The target was a glycosyl transferase family 28 C-terminal domain-containing protein from Cyanophyceae.

Target sequence (possibly a single domain): MITVTLGTIPFAFNRAIDWLERLLSAGVISESVFVQHGTTDVSILAKYSFVTTTPIVETSFLMKTIGESRLIVSHAGQGLTRGLAAQGACFILVPRLSRYNEHIDDHQLWFARGVEKLGITHCTSLDNFEQAVKCPPPSFKGQIFDEPRLAEHLMQIYPR

Starting nanobody (numbered sequentially, as is the target): QVQLVESGGGLVQAGGSLRLSCAASGRTFNLRYMGWFRQAPGKEREFVAAIEWSDGRTYYADSVKGRFTISRDNAKNTVYLQMNSLKPEDTAVYYCAALVYDTEDQFADEKFYWGQGTQVTVSS

Predicted starting complex, target first:
């Protein structure tokens, strides 16, 4: 089973759904797919009987589903990426990009680039996405520290 | 929990201006962004503008760039949206939004809190 997780932020991530649909229509993906999609329109996936879509799930259900998956395709959320790495999942990141109105800024891209040196794969093109789905990276297990977490802690000490 | 209270909506003629305000209260130390979304009848909620709470950097949807200005008062935990050169297409319910880091769940990343919404109506 492949699990696709787009997070729950109120920005559409249509590019990730379009990429997934292209691989489904081309027969590159022919197994069960679970899609957690937040606010993103997934109606284009309705024609695939082996694709299940849900806007939001409880964390315990998501953790169980991740454990049953051979590959996780995840938006480059820092919290979810830390959870995937802590669980030793096989995963690839697709960072949301501000130029496509997928987030306010490009912090997911900077995060994905920052963890690349740890061996964590991210995709910013359909060709790279297709290759990573066909030939997934090895599972990654480890702790991930991020710079925004330290800055956030310092703001808790500072602001007032 | 973050609570958001909006004000400043109303009826205005095309080409006119409005200023929206939103005050945040509760657990505000984890704020990353405050900003505005809008929802027109029969449409999905869409991003309008945001300001980064730590450094004041601003972001705008293309449809409002040059006409709307977001600003903040950190001491009051308040964000403002100055809307100039209003068009009938700007008619919507405007929602204040706060983006915080959610650290209670290792799989949660970012969480949005919403105000109740304020109606903005632009007549031609």

All structures and binding effects described here were predicted by computation, not measured.

## Mutant 1: D109S

D109S, in CDR3, was predicted to destabilize the complex severely. The binder's Asp109 had rested against target Gly77 and hydrogen-bonded to the backbone of Gln78 and Gly79. With serine, the nanobody could not be placed reliably. A glycine-rich loop can cradle a carboxylate with its backbone amides, probably a poor fit for a short, neutral serine. The starting design remained the reference, the best design so far.

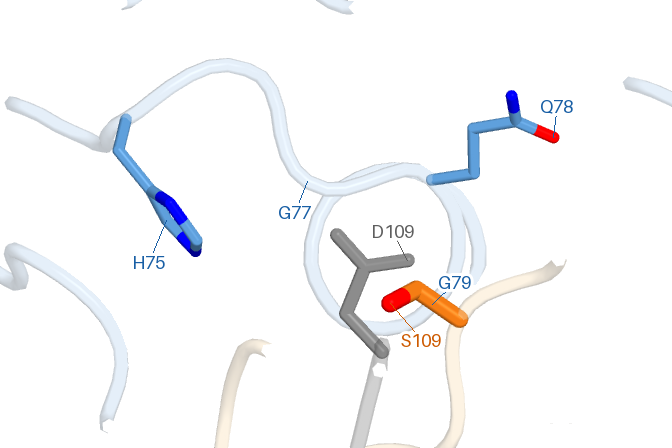
D109S, with the old side chain gray, the new one orange, and target His75, Gly77, Gln78 and Gly79 blue. Throughout, dashed lines are the polar contacts of just the one model drawn; the text goes by what most predictions agree on, which may be fewer bonds.

## Mutant 2: R32H

The CDR1 mutation R32H left the score essentially unchanged and was not kept. Arginine had formed a salt bridge with target Asp105 and both packed against and hydrogen-bonded to target His107. Histidine found no lasting partner, suggesting that those interactions brought little net benefit.

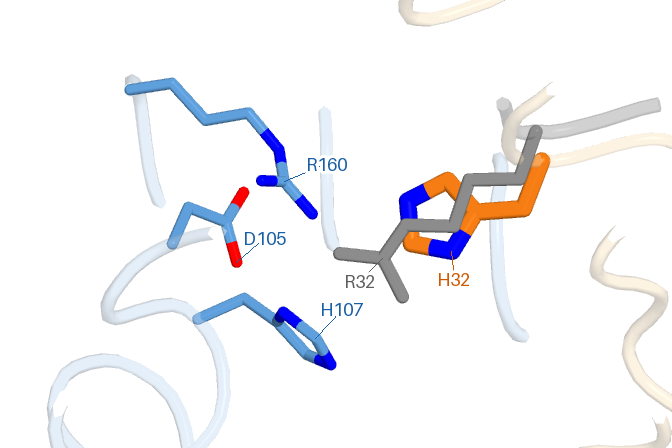
R32H beside target Asp105, His107 and Arg160.

## Mutant 3: E52D

E52D, in CDR2, was superior by the score and became the reference. Glutamate had held its negative charge near target Asp105, whereas the shorter aspartate made no persistent contact, which may have eased repulsion. Elsewhere, the backbone of the binder's own Asp105 gained a hydrogen bond to target Arg82.

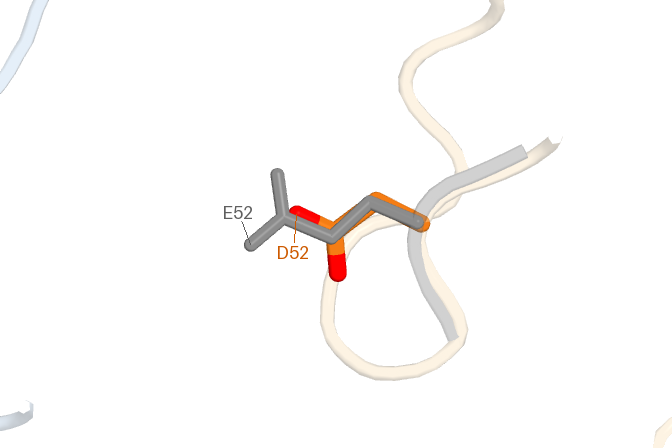
E52D, with no target residue near enough to draw.

## Mutant 4: A108L+D109N+E110N

The CDR3 mutant A108L+D109N+E110N was far inferior by the score. Binder Ala108 had only grazed target Gly79 and Arg82, but Asp109 had hydrogen-bonded to target His75 and the Gly79 backbone, and Glu110 to target His103 and His107. No dependable binding mode emerged. Neutralizing both acids was a plausible cause, although the bulkier leucine could also have contributed.

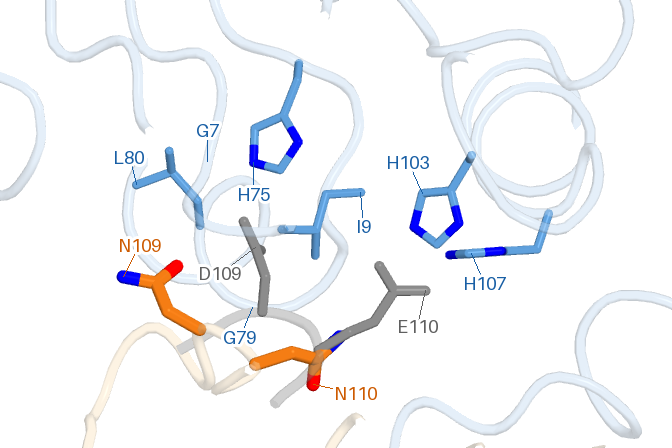
D109N+E110N among target residues including His75, Gly79, His103 and His107.

## Mutant 5: R32Y

R32Y scored about level with the reference and was set aside. The salt bridge to target Asp105 gave way to tyrosine packing against target Arg149, which also gained a hydrogen bond with the backbone of binder Leu31. Binder Tyr101 settled against target Gln78, while binder Arg57 approached the similarly charged target Arg160. Gains and losses may have cancelled.

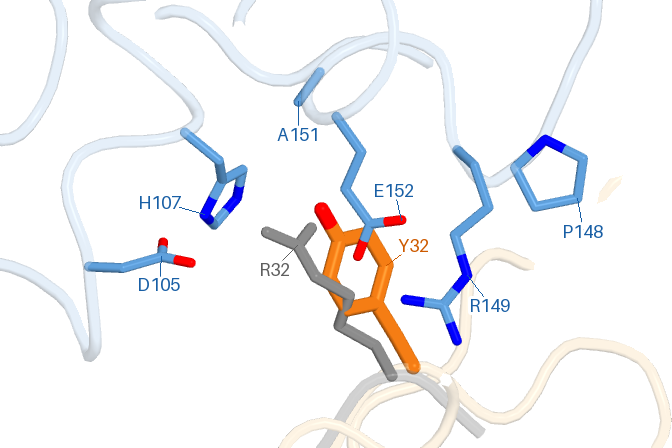
R32Y with target residues including Asp105, His107 and Arg149.

## Mutant 6: T103S

T103S made no appreciable difference to predicted stability, so the reference stood. This CDR3 threonine had brushed target Arg82 and Glu147, and serine merely brushed target Asp146. With such faint contact, the lost methyl group apparently mattered little.

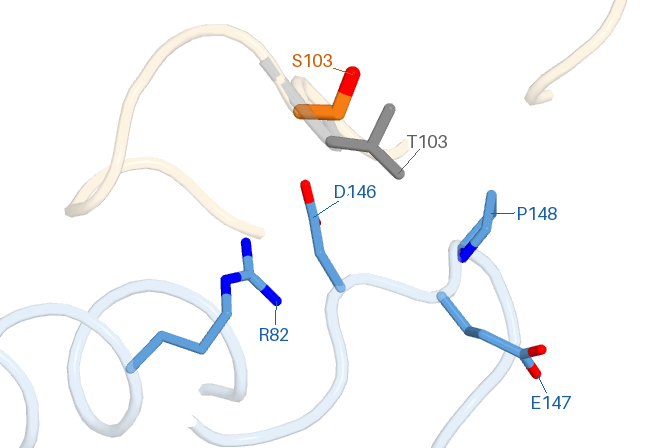
T103S near target Arg82, Asp146, Glu147 and Pro148.

## Mutant 7: N30S+Y101L+T103N

Together, N30S+Y101L+T103N were predicted to stabilize the complex, and all three were carried forward. In CDR3, Tyr101 had scarcely reached target His107, whereas leucine packed against both His107 and Gln78. Binder Ser30 picked up a faint contact with target Arg149, and Asn103 stayed at the edge of target Arg82.

Binder Phe107 and Phe112 gained packing with target Gln87 and Phe11, respectively, although the backbone hydrogen bond to target Arg82 disappeared and binder Asp52 drew near target Asp105. Closer packing may explain the gain, but no single mutation could be credited.

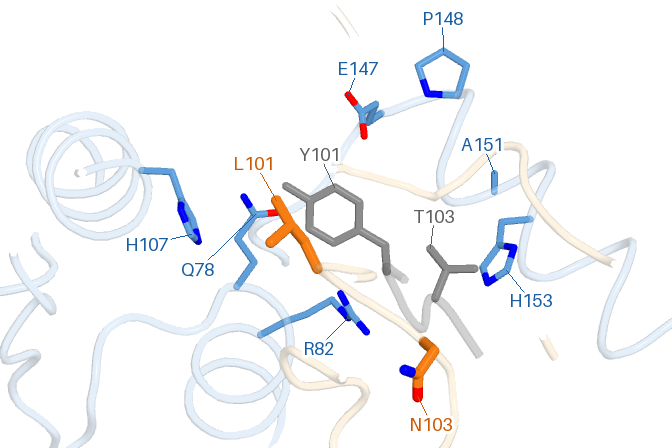
Y101L+T103N with target residues including Gln78, Arg82 and His107.

## Mutant 8: F29L

By the score, F29L in CDR1 was far inferior to the new reference. The Phe29 backbone had hydrogen-bonded to target Arg149, but leucine held no contact. The nanobody shifted, separating its Ala50 from target Ile104 and its Leu101 from target His107. Since the original bond came from the backbone, the ring may have served to support the loop's shape.

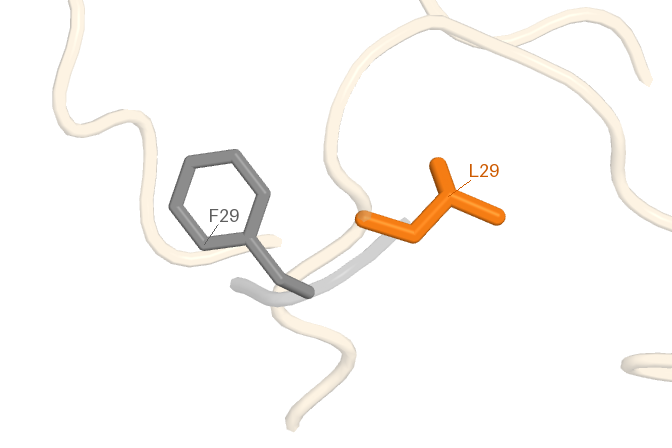
F29L, with the old binder overlaid on the new pose and no target residue close enough to show.

## Mutant 9: L31E+R57G+L99Y

Strong destabilization was predicted for L31E+R57G+L99Y, which altered all three CDRs. Binder positions 31 and 57 lost light contacts with target Arg149 and Trp110, respectively. The new Tyr99 packed against target His103 and His107, which leucine had only skimmed, and hydrogen-bonded to the latter. However, the nanobody moved and its Leu101 lost target His107. New local contacts thus did not ensure a better design, though the responsible mutation was not isolated.

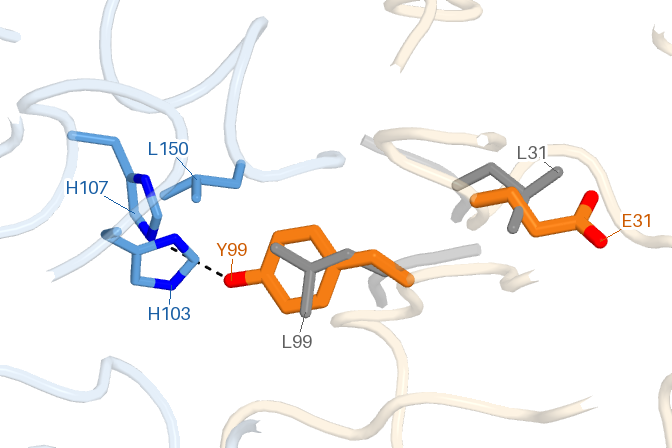
L99Y+L31E with target His103, His107 and Leu150.

## Mutant 10: R27Y+Y33R+F107Y

R27Y+Y33R+F107Y proved far inferior by the score and gave no trustworthy model of the complex. In CDR1, Arg27 had lacked a regular partner, but Tyr33 had packed against target Ile104 and Asp105, hydrogen-bonding to the latter. In CDR3, Phe107 had nestled among target Met63, Ile66, Leu80, Gly83 and Gln87. Either a charge beside Ile104 or a hydroxyl in that largely nonpolar patch could have been costly.

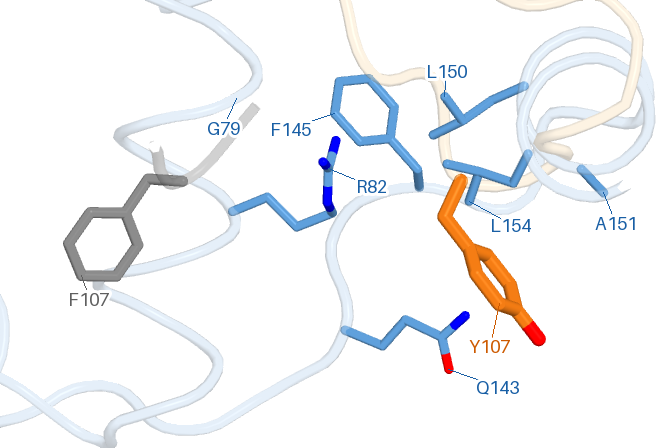
F107Y overlaid on the earlier pose, with target residues including Gly79, Arg82 and Phe145.

## Mutant 11: S30I

S30I was predicted to destabilize the complex greatly. Binder Ser30 had made only glancing contact with target Arg149, yet isoleucine left the nanobody's placement uncertain. The contacts did not explain so large an effect; this part of CDR1 may prefer polar residues such as serine or asparagine.

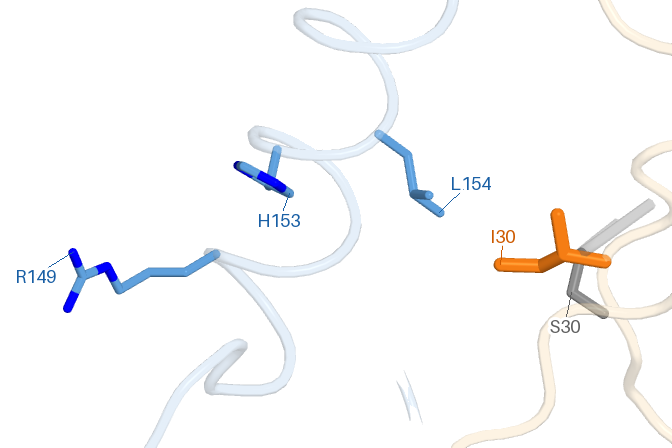
S30I near target Arg149, His153 and Leu154.

## Mutant 12: E104N

The CDR3 mutation E104N was inferior by the score. Glutamate had lightly touched target Arg82, and asparagine instead lightly touched target Asp146. Losing a long-range attraction to the arginine was possible, but such weak contacts offered no firm explanation.

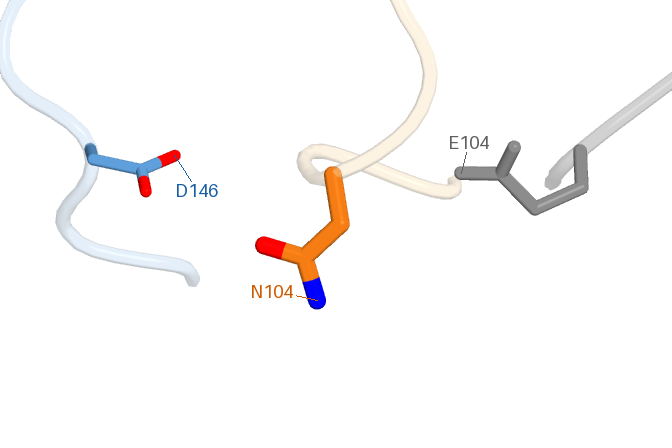
E104N and target Asp146, with the old binder overlaid on the new pose.

## Mutant 13: Y33F

Y33F was predicted to stabilize the complex and joined the reference. Phenylalanine kept the ring's packing against target Ile104 and Asp105 while giving up the hydrogen bond to the latter, and binder Glu110 gained packing against target His107. A hydroxyl must shed water to enter an interface, and here its hydrogen bond may not have repaid that cost.

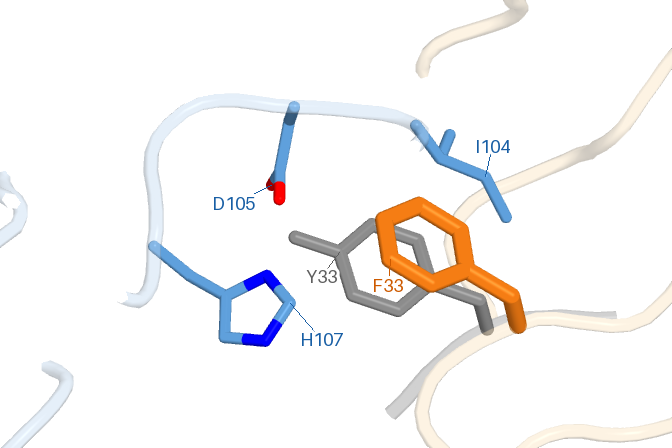
Y33F beside target Ile104, Asp105 and His107.

## Mutant 14: F33Y+L101Y+Q106V

F33Y+L101Y+Q106V, two reversions and a new CDR3 mutation, was far inferior by the score. Binder Tyr33 regained its hydrogen bond to target Asp105, while Tyr101 left target Gln78 and His107 for Glu147 and Pro148. Replacing a loosely engaged glutamine, Val106 packed against target Thr59 and Leu80 and bonded backbone to backbone with Leu80.

The nanobody shifted, its Phe107 traded target Thr59 for Gly7 and Thr8, and its Arg32 lost the salt bridge. The reversions may have contributed, so valine could not be blamed alone.

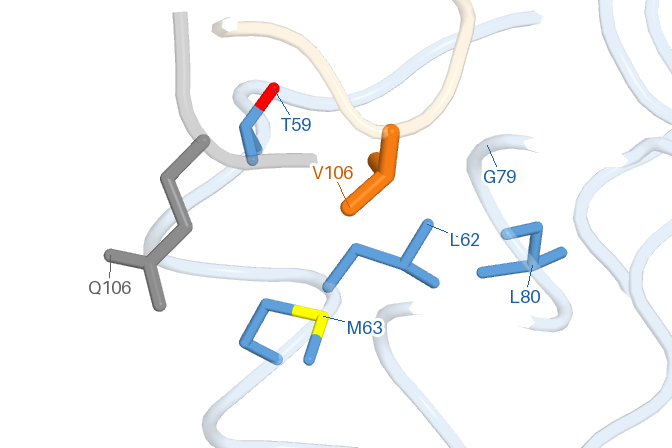
Q106V with target residues including Thr59 and Leu80, the old binder overlaid on the new pose.

## Mutant 15: D55S+F107Y+F112N

D55S+F107Y+F112N was predicted to destabilize the complex sharply, leaving no reliable arrangement of the partners. Binder Asp55 had only grazed target Arg160, but Phe107 had occupied the target's nonpolar patch around Met63 and Leu80, and Phe112 had covered target Ile9, Pro10 and Phe11. Making both hydrophobic anchors more polar probably hurt, although F107Y again came with other mutations.

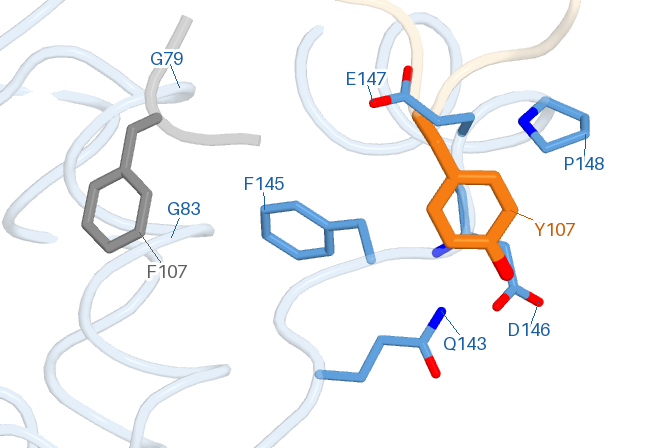
F107Y overlaid on the earlier pose, with target residues including Gly79, Gly83 and Phe145.

## Mutant 16: F107L

F107L roughly tied with the reference and was not adopted. Phenylalanine had contacted target Thr59, Leu62, Met63, Ile66, Leu80 and Gly83, whereas leucine lay against target Val57 and Leu62. Tolerance of this smaller footprint suggested that nonpolar character mattered more here than an aromatic ring.

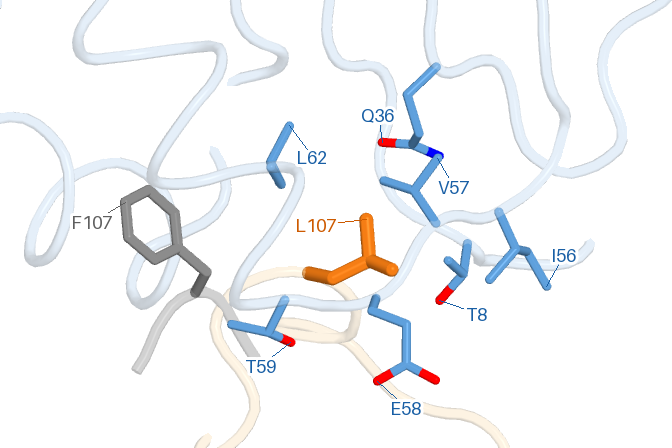
F107L with target residues including Val57, Thr59 and Leu62, the old binder overlaid on the new pose.

## Mutant 17: Y59L

In CDR2, Y59L was far inferior by the score. Tyrosine had spanned target Ile104 and Asp105, but leucine reached only Ile104. At this position, a broad, flat side chain seemed necessary to cover the target loop.

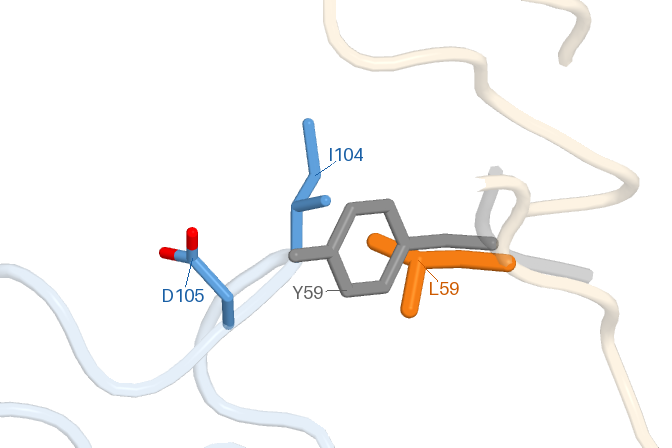
Y59L beside target Ile104 and Asp105.

## Mutant 18: R32Y

Tried again on the current reference, R32Y was predicted to stabilize the complex and was kept. Arginine had formed a salt bridge with target Asp105 but also sat near the positive target Arg160. Tyrosine hydrogen-bonded to that aspartate and preserved packing against target His107, presumably without the repulsion. In mutant 5 it had instead met target Arg149, so its benefit apparently depended on the intervening mutations.

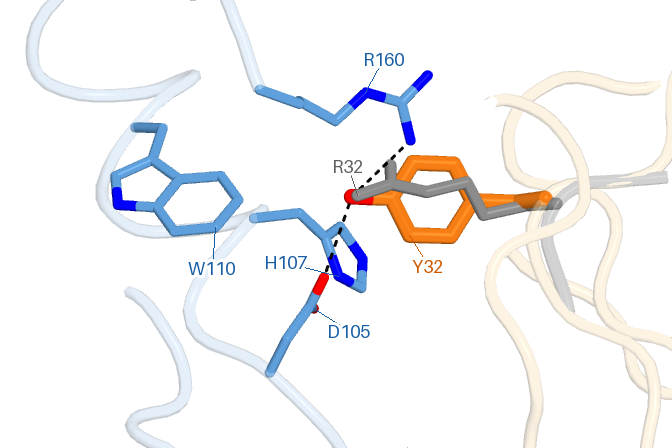
R32Y with target Asp105, His107, Trp110 and Arg160.

## The resulting design

The best design combined N30S+R32Y+Y33F+E52D+Y101L+T103N. It was far superior to the start by the score, and its interface was modelled with confidence.

Final sequence: QVQLVESGGGLVQAGGSLRLSCAASGRTFSLYFMGWFRQAPGKEREFVAAIDWSDGRTYYADSVKGRFTISRDNAKNTVYLQMNSLKPEDTAVYYCAALVLDNEDQFADEKFYWGQGTQVTVSS

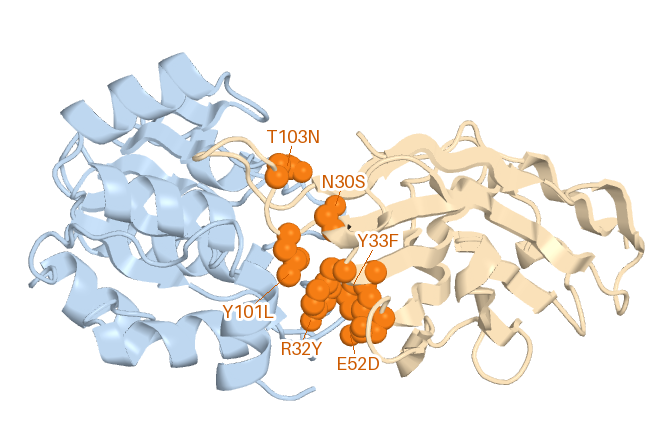
The final complex, with the target pale blue, the binder pale orange and the side chains that differ from the start as orange spheres.

The predictions favored aromatic cover for the target loop from Ile104 to His107, supplied by binder Tyr32, Phe33 and Tyr59, with Leu101 alongside. They also favored a nonpolar side chain at binder position 107, where phenylalanine met target Met63, Ile66 and Leu80. Binder Phe37, Phe47, Phe112 and Trp114 covered the target stretch from Ile9 to Phe11, although none was tested alone.

Among polar residues, the models favored keeping binder Asp109 by target His75 and binder Glu110 by target His103, His107 and Gln108. Aspartate was preferred to glutamate at binder position 52, where it ultimately paired with target Arg160 despite lying near target Asp105. Binder Asp102 likewise paired with target Arg82.

The predictions argued against leucine at binder positions 29 and 59, isoleucine at 30, and removing the acids at 104 and 109. Less certainly, since the evidence came from combined mutations, they disfavored more polar side chains at 107 and 112.